Substitutions in a minibinder against an Actinomycetes Lsr2 family protein

The target was an Lsr2 family protein from Actinomycetes.

Target sequence: MATRTVLIDDLDDSITDDVETITFSVGKHNYSVDLGADNREKFYNALDPFIKVAVSGNNPSSTLKREAVPAKEIRAWAKQQPEKISSLVKSDRGAVPKAVIAAYNEANGTKY

Starting binder sequence: SKSPEEEALDIALDIYNDYKNDPDMLDEAEDYDFENNEDEVEQFLEQLAKEQAPPEVRPILIAVLRAIIPLLKELLRRWRRRRQ

The predicted pose of the binder on its target:
Amino acid sequence: MATRTVLIDDLDDSITDDVETITFSVGKHNYSVDLGADNREKFYNALDPFIKVAVSGNNPSSTLKREAVPAKEIRAWAKQQPEKISSLVKSDRGAVPKAVIAAYNEANGTKY
Amino acid sequence: SKSPEEEALDIALDIYNDYKNDPDMLDEAEDYDFENNEDEVEQFLEQLAKEQAPPEVRPILIAVLRAIIPLLKELLRRWRRRRQ
């Protein structure tokens, strides 16, 4: 016997037809919601004025895209700082803690 | 010679093993919100790619590392338990 998964609209549980999962982000958070066709349209229409003025991640003008973090440079800098910052750096490689990146940005006028 | 795809896979495996075997790297990675913040995930991946790969390999490496994010999250969950 085959198993079938039926998506139900998360805003109206009577809607089980043409339901799709929509993923989106708000600030630092990612969300997922199942919406039927009408509620998907309402969702996109509500966002449309903001999307029209937003910078797209795939936009060629994304020259404003965040520059990649120079991990080695930030680690070296952090080790010369007071214990509040220097104690956050425990490794010589890998991704630098965000708190250390933020401190570096403030002290050095960068936007990583 | 090694293709960019083969090089990216080799580097990704090395990075995964580095995190698996180094509690200090795991401690530093805990600052990142892999569950709910795509910008933080992207920043995490871009740092690794810049540090470990030449420019032509970086986009492929980011894609590979993104695919194994669930494995890295599992390492972090296990590390969290050990520290208690």
């Amino acid at each position: 016997m085959a198993t079938r998964t039926v998506l139900i609209d998360d805003l109206d549980d009577s809607i089980t037809d043409d339901v799709e999962t929509i993923t989106f982000s708000v600030g630092k958070h990612n969300y997922s919601v199942d919406l039927g066709a009408d509620n998907r349209e309402k969702f996109y229409n509500a966002l449309d004025p903001f999307i029209k003025v937003a910078v797209s991640g795939n936009n060629p003008s994304s020259t404003l895209k965040r520059e990649a973090v120079p991990a080695k440079e930030i680690r070296a800098w952090a080790k010369q700082q007071p214990e509040k910052i220097s104690s956050l750096v425990k490794s010589d490689r890998g991704a630098v803690p965000k708190a250390v990146i933020a401190a570096y940005n403030e002290a050095n006028g960068t936007k990583y | 010679s090694k293709s960019p795809e083969e090089e990216a896979l080799d580097i990704a495996l090395d990075i995964y093993n580095d995190y698996k075997n180094d509690p200090d790297m795991l401690d530093e990675a805990e600052d990142y919100d892999f569950e709910n913040n795509e910008d933080e995930v992207e920043q995490f991946l871009e740092q690794l790619a810049k540090e470990q790969a030449p420019p032509e390999v970086r986009p492929i490496l980011i894609a590979v590392l993104r695919a194994i994010i669930p494995l890295l999250k599992e390492l972090l969950r296990r590390w969290r338990r050990r520290r208690q």

All structures and outcomes described here were computed predictions, not laboratory measurements.

1. The binder substitution N36Q came out far behind the starting design in the prediction. N36 lay in a loop with no stable target contact, yet the variant could not be placed reliably on the target. The contacts did not explain this, and the starting design remained the incumbent.

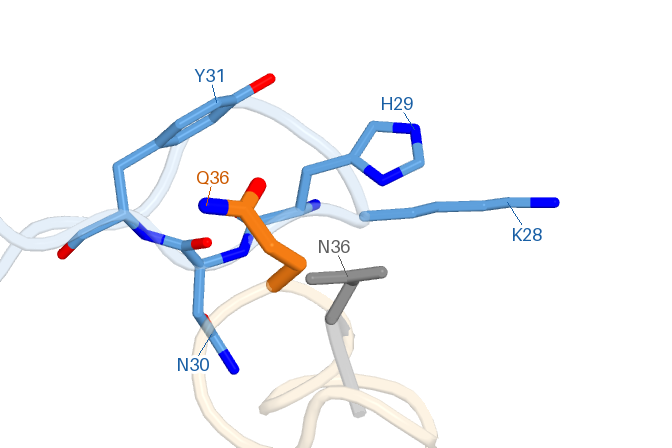
N36Q overlaid on the earlier pose near target K28, H29, N30 and Y31, with the old side chain gray, the new one orange and target residues blue. Dashes in these pictures mark polar contacts in a single prediction; some don't hold up in repeat predictions, and the text doesn't count them.

2. With E28D and E35R, predicted binding was greatly reduced. In helix 2, E28 had formed a salt bridge with target R75 and hydrogen bonds to the backbone of target K90 and S91, while loop residue E35 had no lasting contact. No dependable complex emerged. Aspartate may have been too short to reach target R75, although the charge reversal at 35 could also have contributed.

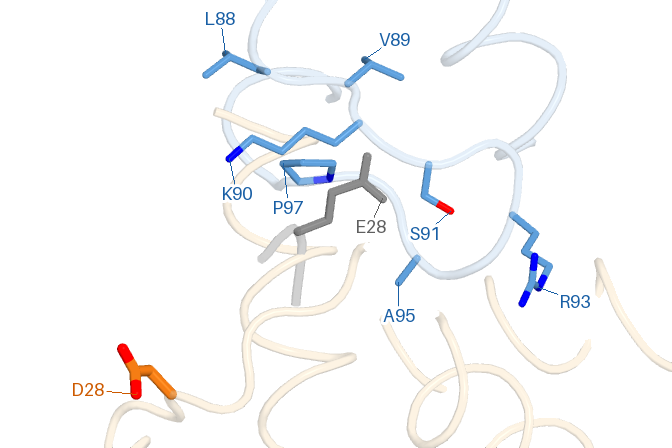
E28D overlaid on the earlier pose near target K90, S91 and P97.

3. D24N with K50Y improved predicted binding. In helix 2, D24 had rested against target K90 and S91; N24 kept the lysine contact and hydrogen-bonded to its backbone. In helix 3, K50 had only grazed the target, whereas Y50 lay against target A68. The binder shifted, and E28 gained a hydrogen bond to target S91. Either substitution could have been responsible, and both entered the incumbent.

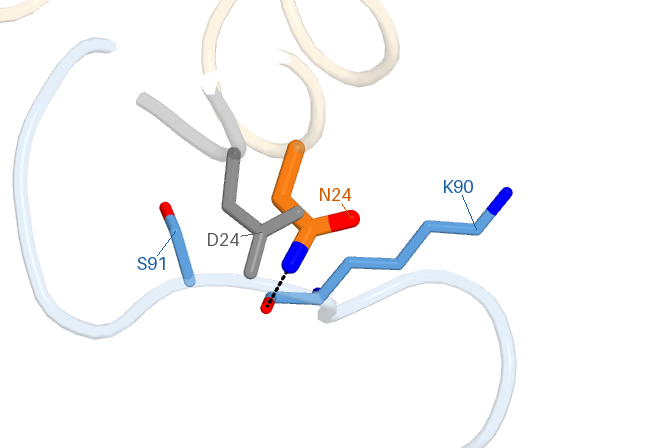
D24N with target K90 and S91.

4. The Q43F design was predicted to bind more tightly and became the incumbent. Glutamine at this helix 3 position had touched only target V69, but phenylalanine also reached target R66, I101 and Y112. As the binder moved, E46 gained a hydrogen bond to the backbone of target K65. The ring probably covered this largely nonpolar patch better than a polar amide could.

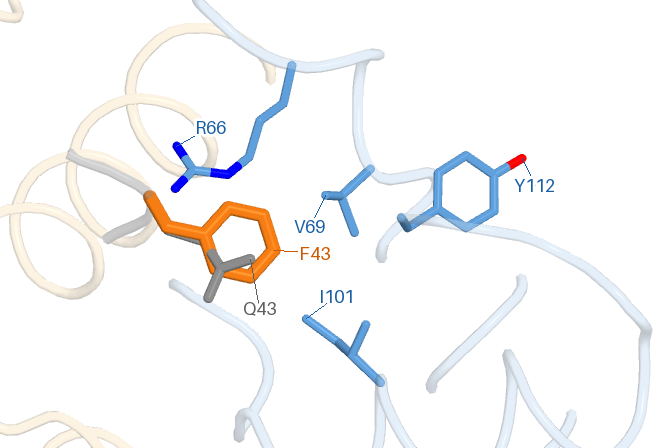
Q43F with target R66, V69, I101 and Y112.

5. Y19W and A63V made the modelled interaction much weaker. Y19, in helix 1, had hydrogen-bonded to the backbone of target A95; tryptophan, which lacks the hydroxyl, held no contact. Position 63 in helix 4 engaged the target in neither form. The E28 salt bridge to target R75 also broke, so the tyrosine may have helped to seat the binder.

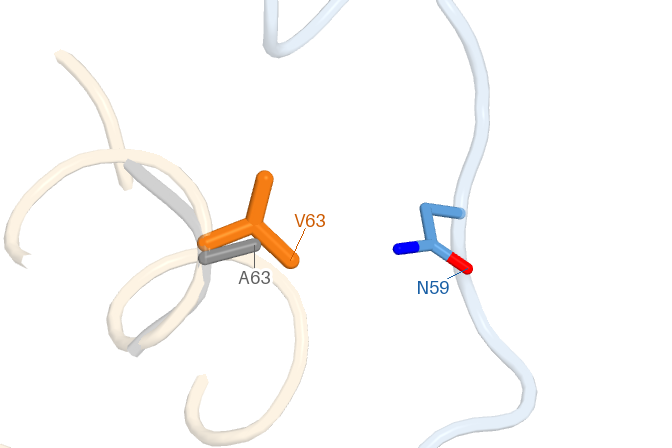
A63V with target N59.

6. For F43Q with Q47F, the predicted effect was strongly negative. Q43 traded the ring's packing for a hydrogen bond to the backbone of target Y112. One turn along helix 3, F47 touched more nonpolar surface, including target A71 and I101, but lost the glutamine's hydrogen bond to the backbone of target V96. A ring at 47 apparently could not make up for these losses.

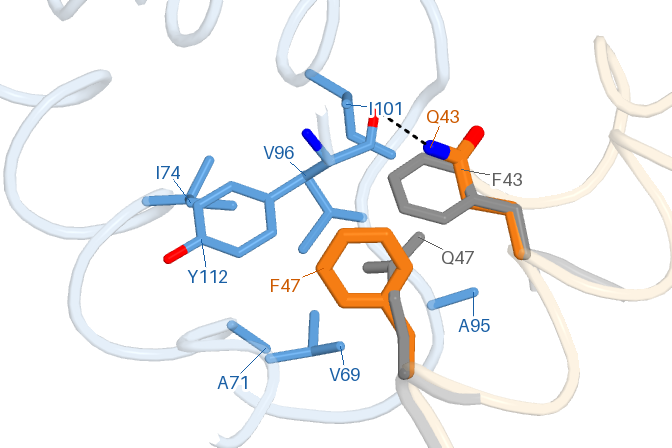
Q47F and F43Q with target V69, A71, V96, I101 and Y112.

7. The design carrying F44L and R66V came out behind in the prediction. Leucine preserved the contact of F44, in helix 3, with target A95, and binder position 66 in helix 4 had no steady partner before or after. However, the binder shifted and E46 lost its hold on target L64 and K65, suggesting an indirect cost.

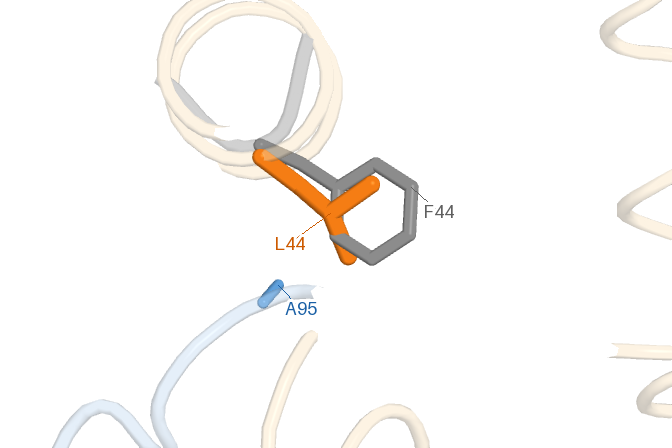
F44L with target A95.

8. D22A and E28Q reduced predicted binding. Salt bridges disappeared between loop residue D22 and target R93, and between E28 and target R75. Q28 kept the hydrogen bonds to the target backbone and added one to target R93, which suggested that neutral hydrogen bonding did not replace negative charge on this basic surface.

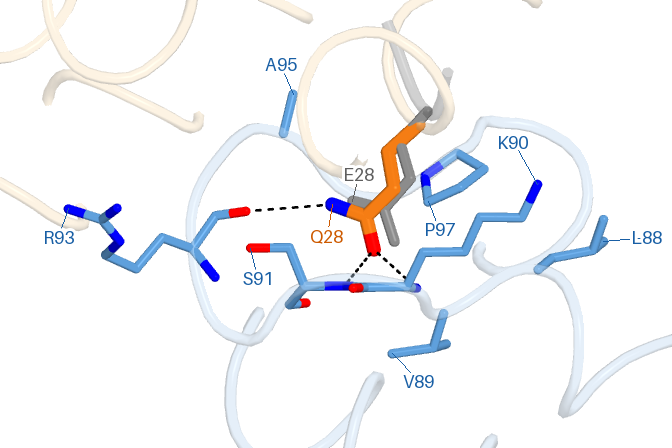
E28Q with target K90, S91, R93 and P97.

9. F44K with E46P fell far behind in the prediction. F44 had touched target A95, and E46 had engaged target L64 and K65 and formed a salt bridge with target R66. The variant had no reliable placement. Lysine put a charge at a nonpolar contact and proline may have distorted helix 3; either was a plausible cause.

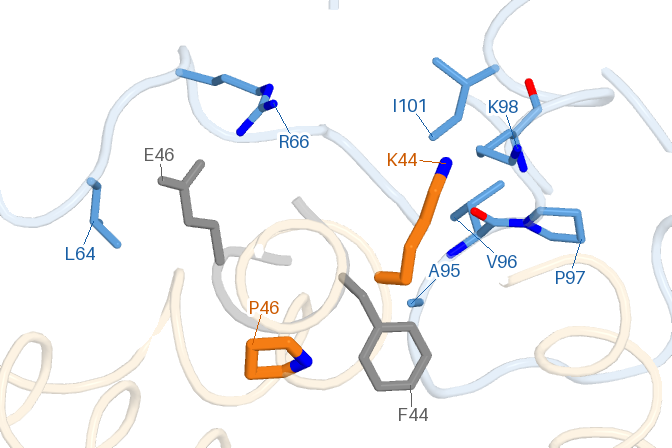
E46P and F44K overlaid on the earlier pose near target L64, R66 and A95.

10. With E28L and R58V, the binder was predicted to bind much more weakly. L28 still lay against target K90, S91 and P97, but its side chain could form neither the salt bridge nor the hydrogen bonds of glutamate. Position 58 in helix 4 had no stable target contact, making the polar losses at 28 the likelier explanation.

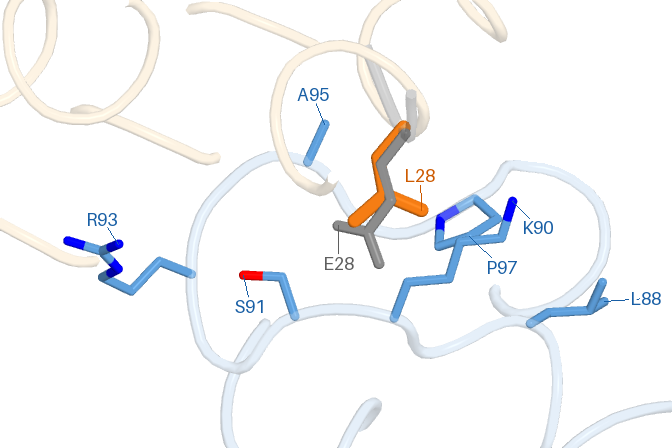
E28L with target K90, S91 and P97.

11. F43A and Q47M had a negative predicted effect. Alanine no longer reached the patch around target V69 and Y112. M47 spread onto target A71 and I101 but, like F47, gave up the hydrogen bond to target V96. Extra nonpolar contact at 47 again seemed insufficient compensation.

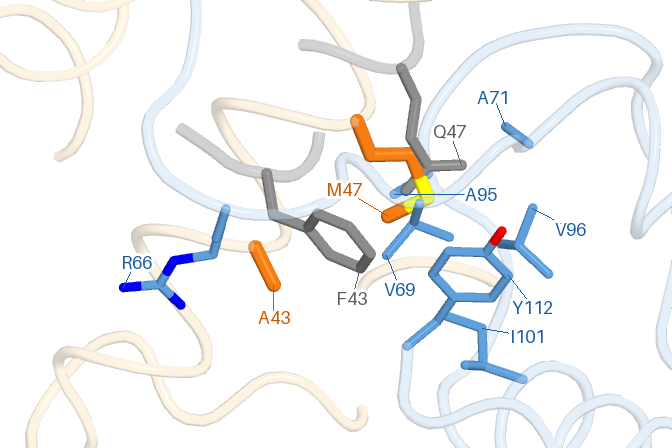
Q47M and F43A with target V69, A71, V96, I101 and Y112.

12. D18Q with F43W came out ahead in the prediction, and both were carried forward. In helix 1, Q18 stayed against target R93 without the aspartate's salt bridge. W43 retained the partners of phenylalanine and added target K98. The larger ring may have helped, but its effect could not be separated from that of Q18.

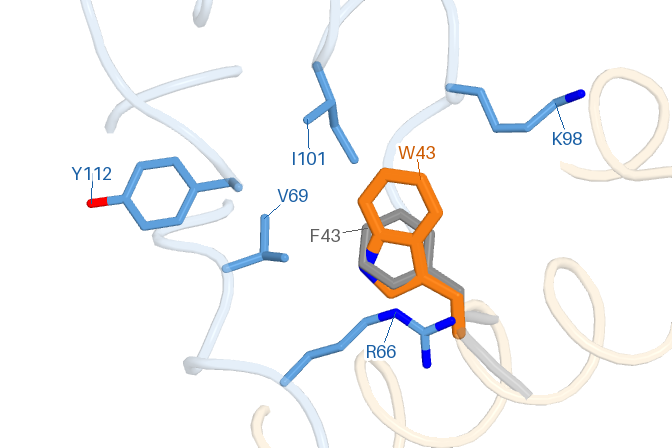
F43W with target R66, V69, K98, I101 and Y112.

13. The modelled interaction got weaker with E42R and E46I, both in helix 3. E42 had only brushed target R66, and R42 settled against target L64. I46 kept its contact with that leucine but lost the salt bridge to target R66 and the hydrogen bond to target K65. Removing acids and adding arginine beside these basic residues was probably unfavorable.

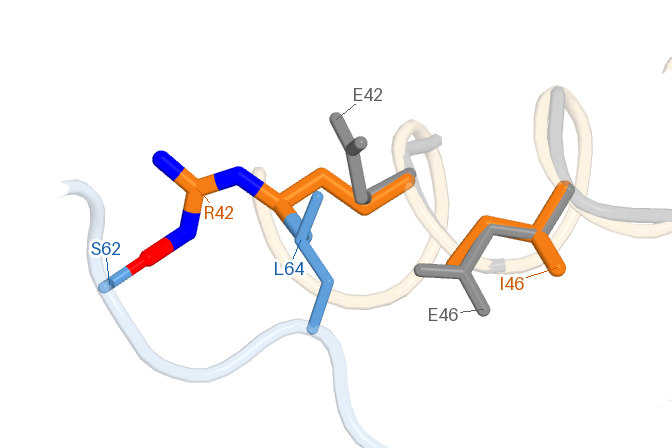
E46I and E42R with target S62 and L64.

14. L13P and D39Y sharply reduced predicted binding. In helix 3, Y39 packed against and hydrogen-bonded to target R66, which D39 had scarcely reached, but E46 and Y50 each lost a contact. Position 13 had no steady target partner, although proline there could have disrupted helix 1 and outweighed any local gain.

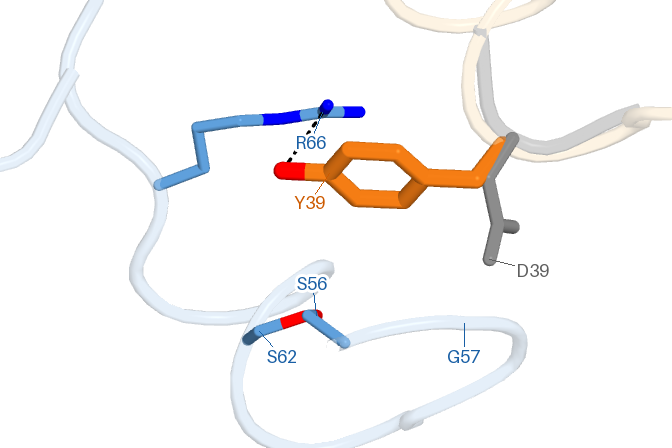
D39Y with target S56, G57, S62 and R66.

15. W43M alone left the design far behind the incumbent in the prediction. Methionine kept only target V69, losing target R66, K98, I101 and Y112. Hydrophobic character was apparently not enough here; the patch seemed to need the broad face of an aromatic ring.

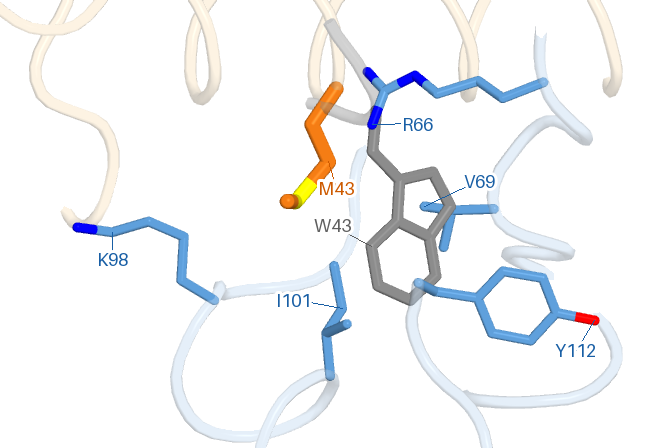
W43M with target R66, V69, K98, I101 and Y112.

16. W43F with W79F strengthened the modelled interaction, and this design became the incumbent. F43 touched target R66, V69 and I101 but not the tryptophan's other partners, target K98 and Y112. Position 79 in helix 4 made no lasting target contact in either form. The contacts did not explain the gain, and the pairing left open which ring was preferable at 43.

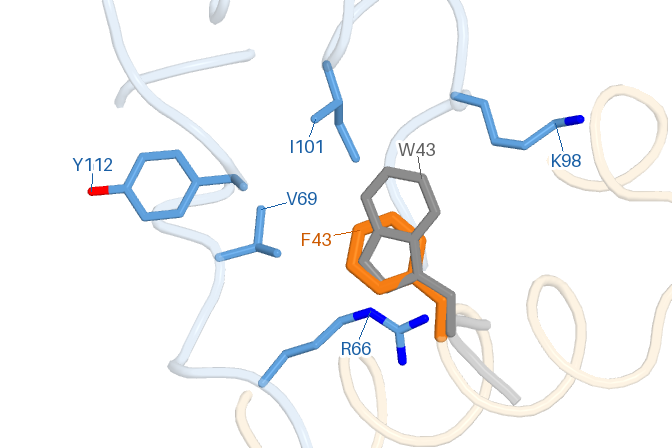
W43F with target R66, V69, K98, I101 and Y112.

17. The combination of E28D and E56A was predicted to bind more weakly. D28 kept the hydrogen bonds to the backbone of target K90 and S91 but lacked the salt bridge to target R75, consistent with its shorter reach. Position 56 in helix 4 had no stable contact. In the shifted complex, N24 and E46 also lost hydrogen bonds to the target backbone.

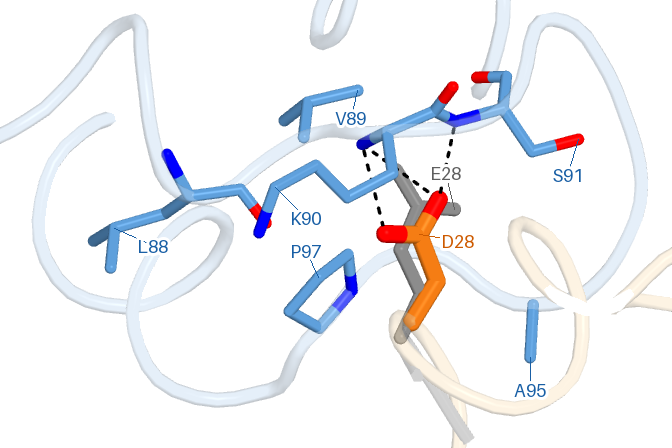
E28D with target V89, K90, S91 and P97.

18. D27A with E28D had a large negative predicted effect. Both helix 2 residues still touched target K90, but the salt bridges from D27 to target K90 and from E28 to target R75 were gone. The larger drop than in design 17 hinted that the charge at 27 mattered too.

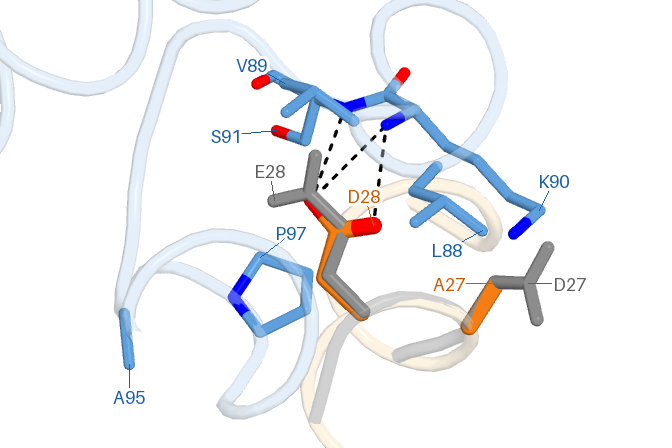
E28D and D27A with target K90, S91 and P97.

19. Q18D and E56A came out behind in the prediction. D18 made only marginal contact with target R93 and did not recover its original salt bridge, while position 56 again had no steady partner. D39 lost a salt bridge to target R66, and Y50 lost contacts with target R66 and E67. Neither substitution was tested alone.

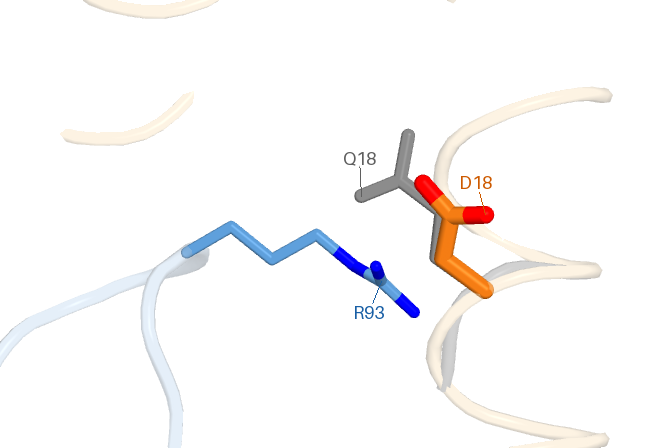
Q18D with target R93.

Design 16 was the best overall. It carried D18Q, D24N, Q43F, K50Y and W79F, had a confidently modelled interface, and came out far ahead of the starting design in the prediction.

Final binder sequence: SKSPEEEALDIALDIYNQYKNDPNMLDEAEDYDFENNEDEVEFFLEQLAYEQAPPEVRPILIAVLRAIIPLLKELLRRFRRRRQ

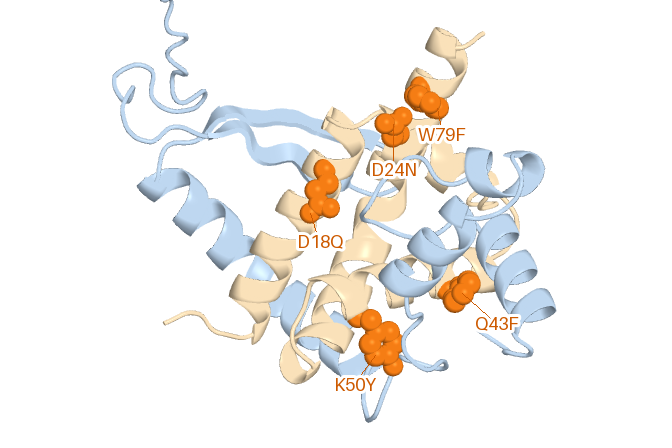
The final complex, with the target pale blue, the binder pale orange and side chains that differ from the start as orange spheres.

The predictions favored a binder that met the target's basic, mostly loop-borne site with helices 2 and 3. The clearest preference was for an aromatic ring at binder position 43, against target R66, V69 and I101. In single substitutions, phenylalanine surpassed glutamine and tryptophan far surpassed methionine.

Evidence elsewhere at the interface came from paired substitutions. It favored acids facing the target's basic residues: a full-length glutamate at 28 for target R75, D27 for target K90, and E46 for target R66. It also favored side chains able to hydrogen-bond to exposed target backbone, namely Y19, N24, Q47 and Y50, along with F44 against target A95 and Q18 against target R93. Binder D31, Y32 and E40 held the target stretch from V96 to A99 but were never varied.

The predictions disfavored designs that shortened or neutralized E28, removed the ring at 43, traded the polar contacts at 46 or 47 for hydrophobic bulk, or put proline within a helix. Added contacts did not guarantee a predicted gain, and even a conservative change at the non-contacting loop residue N36 carried a large predicted cost.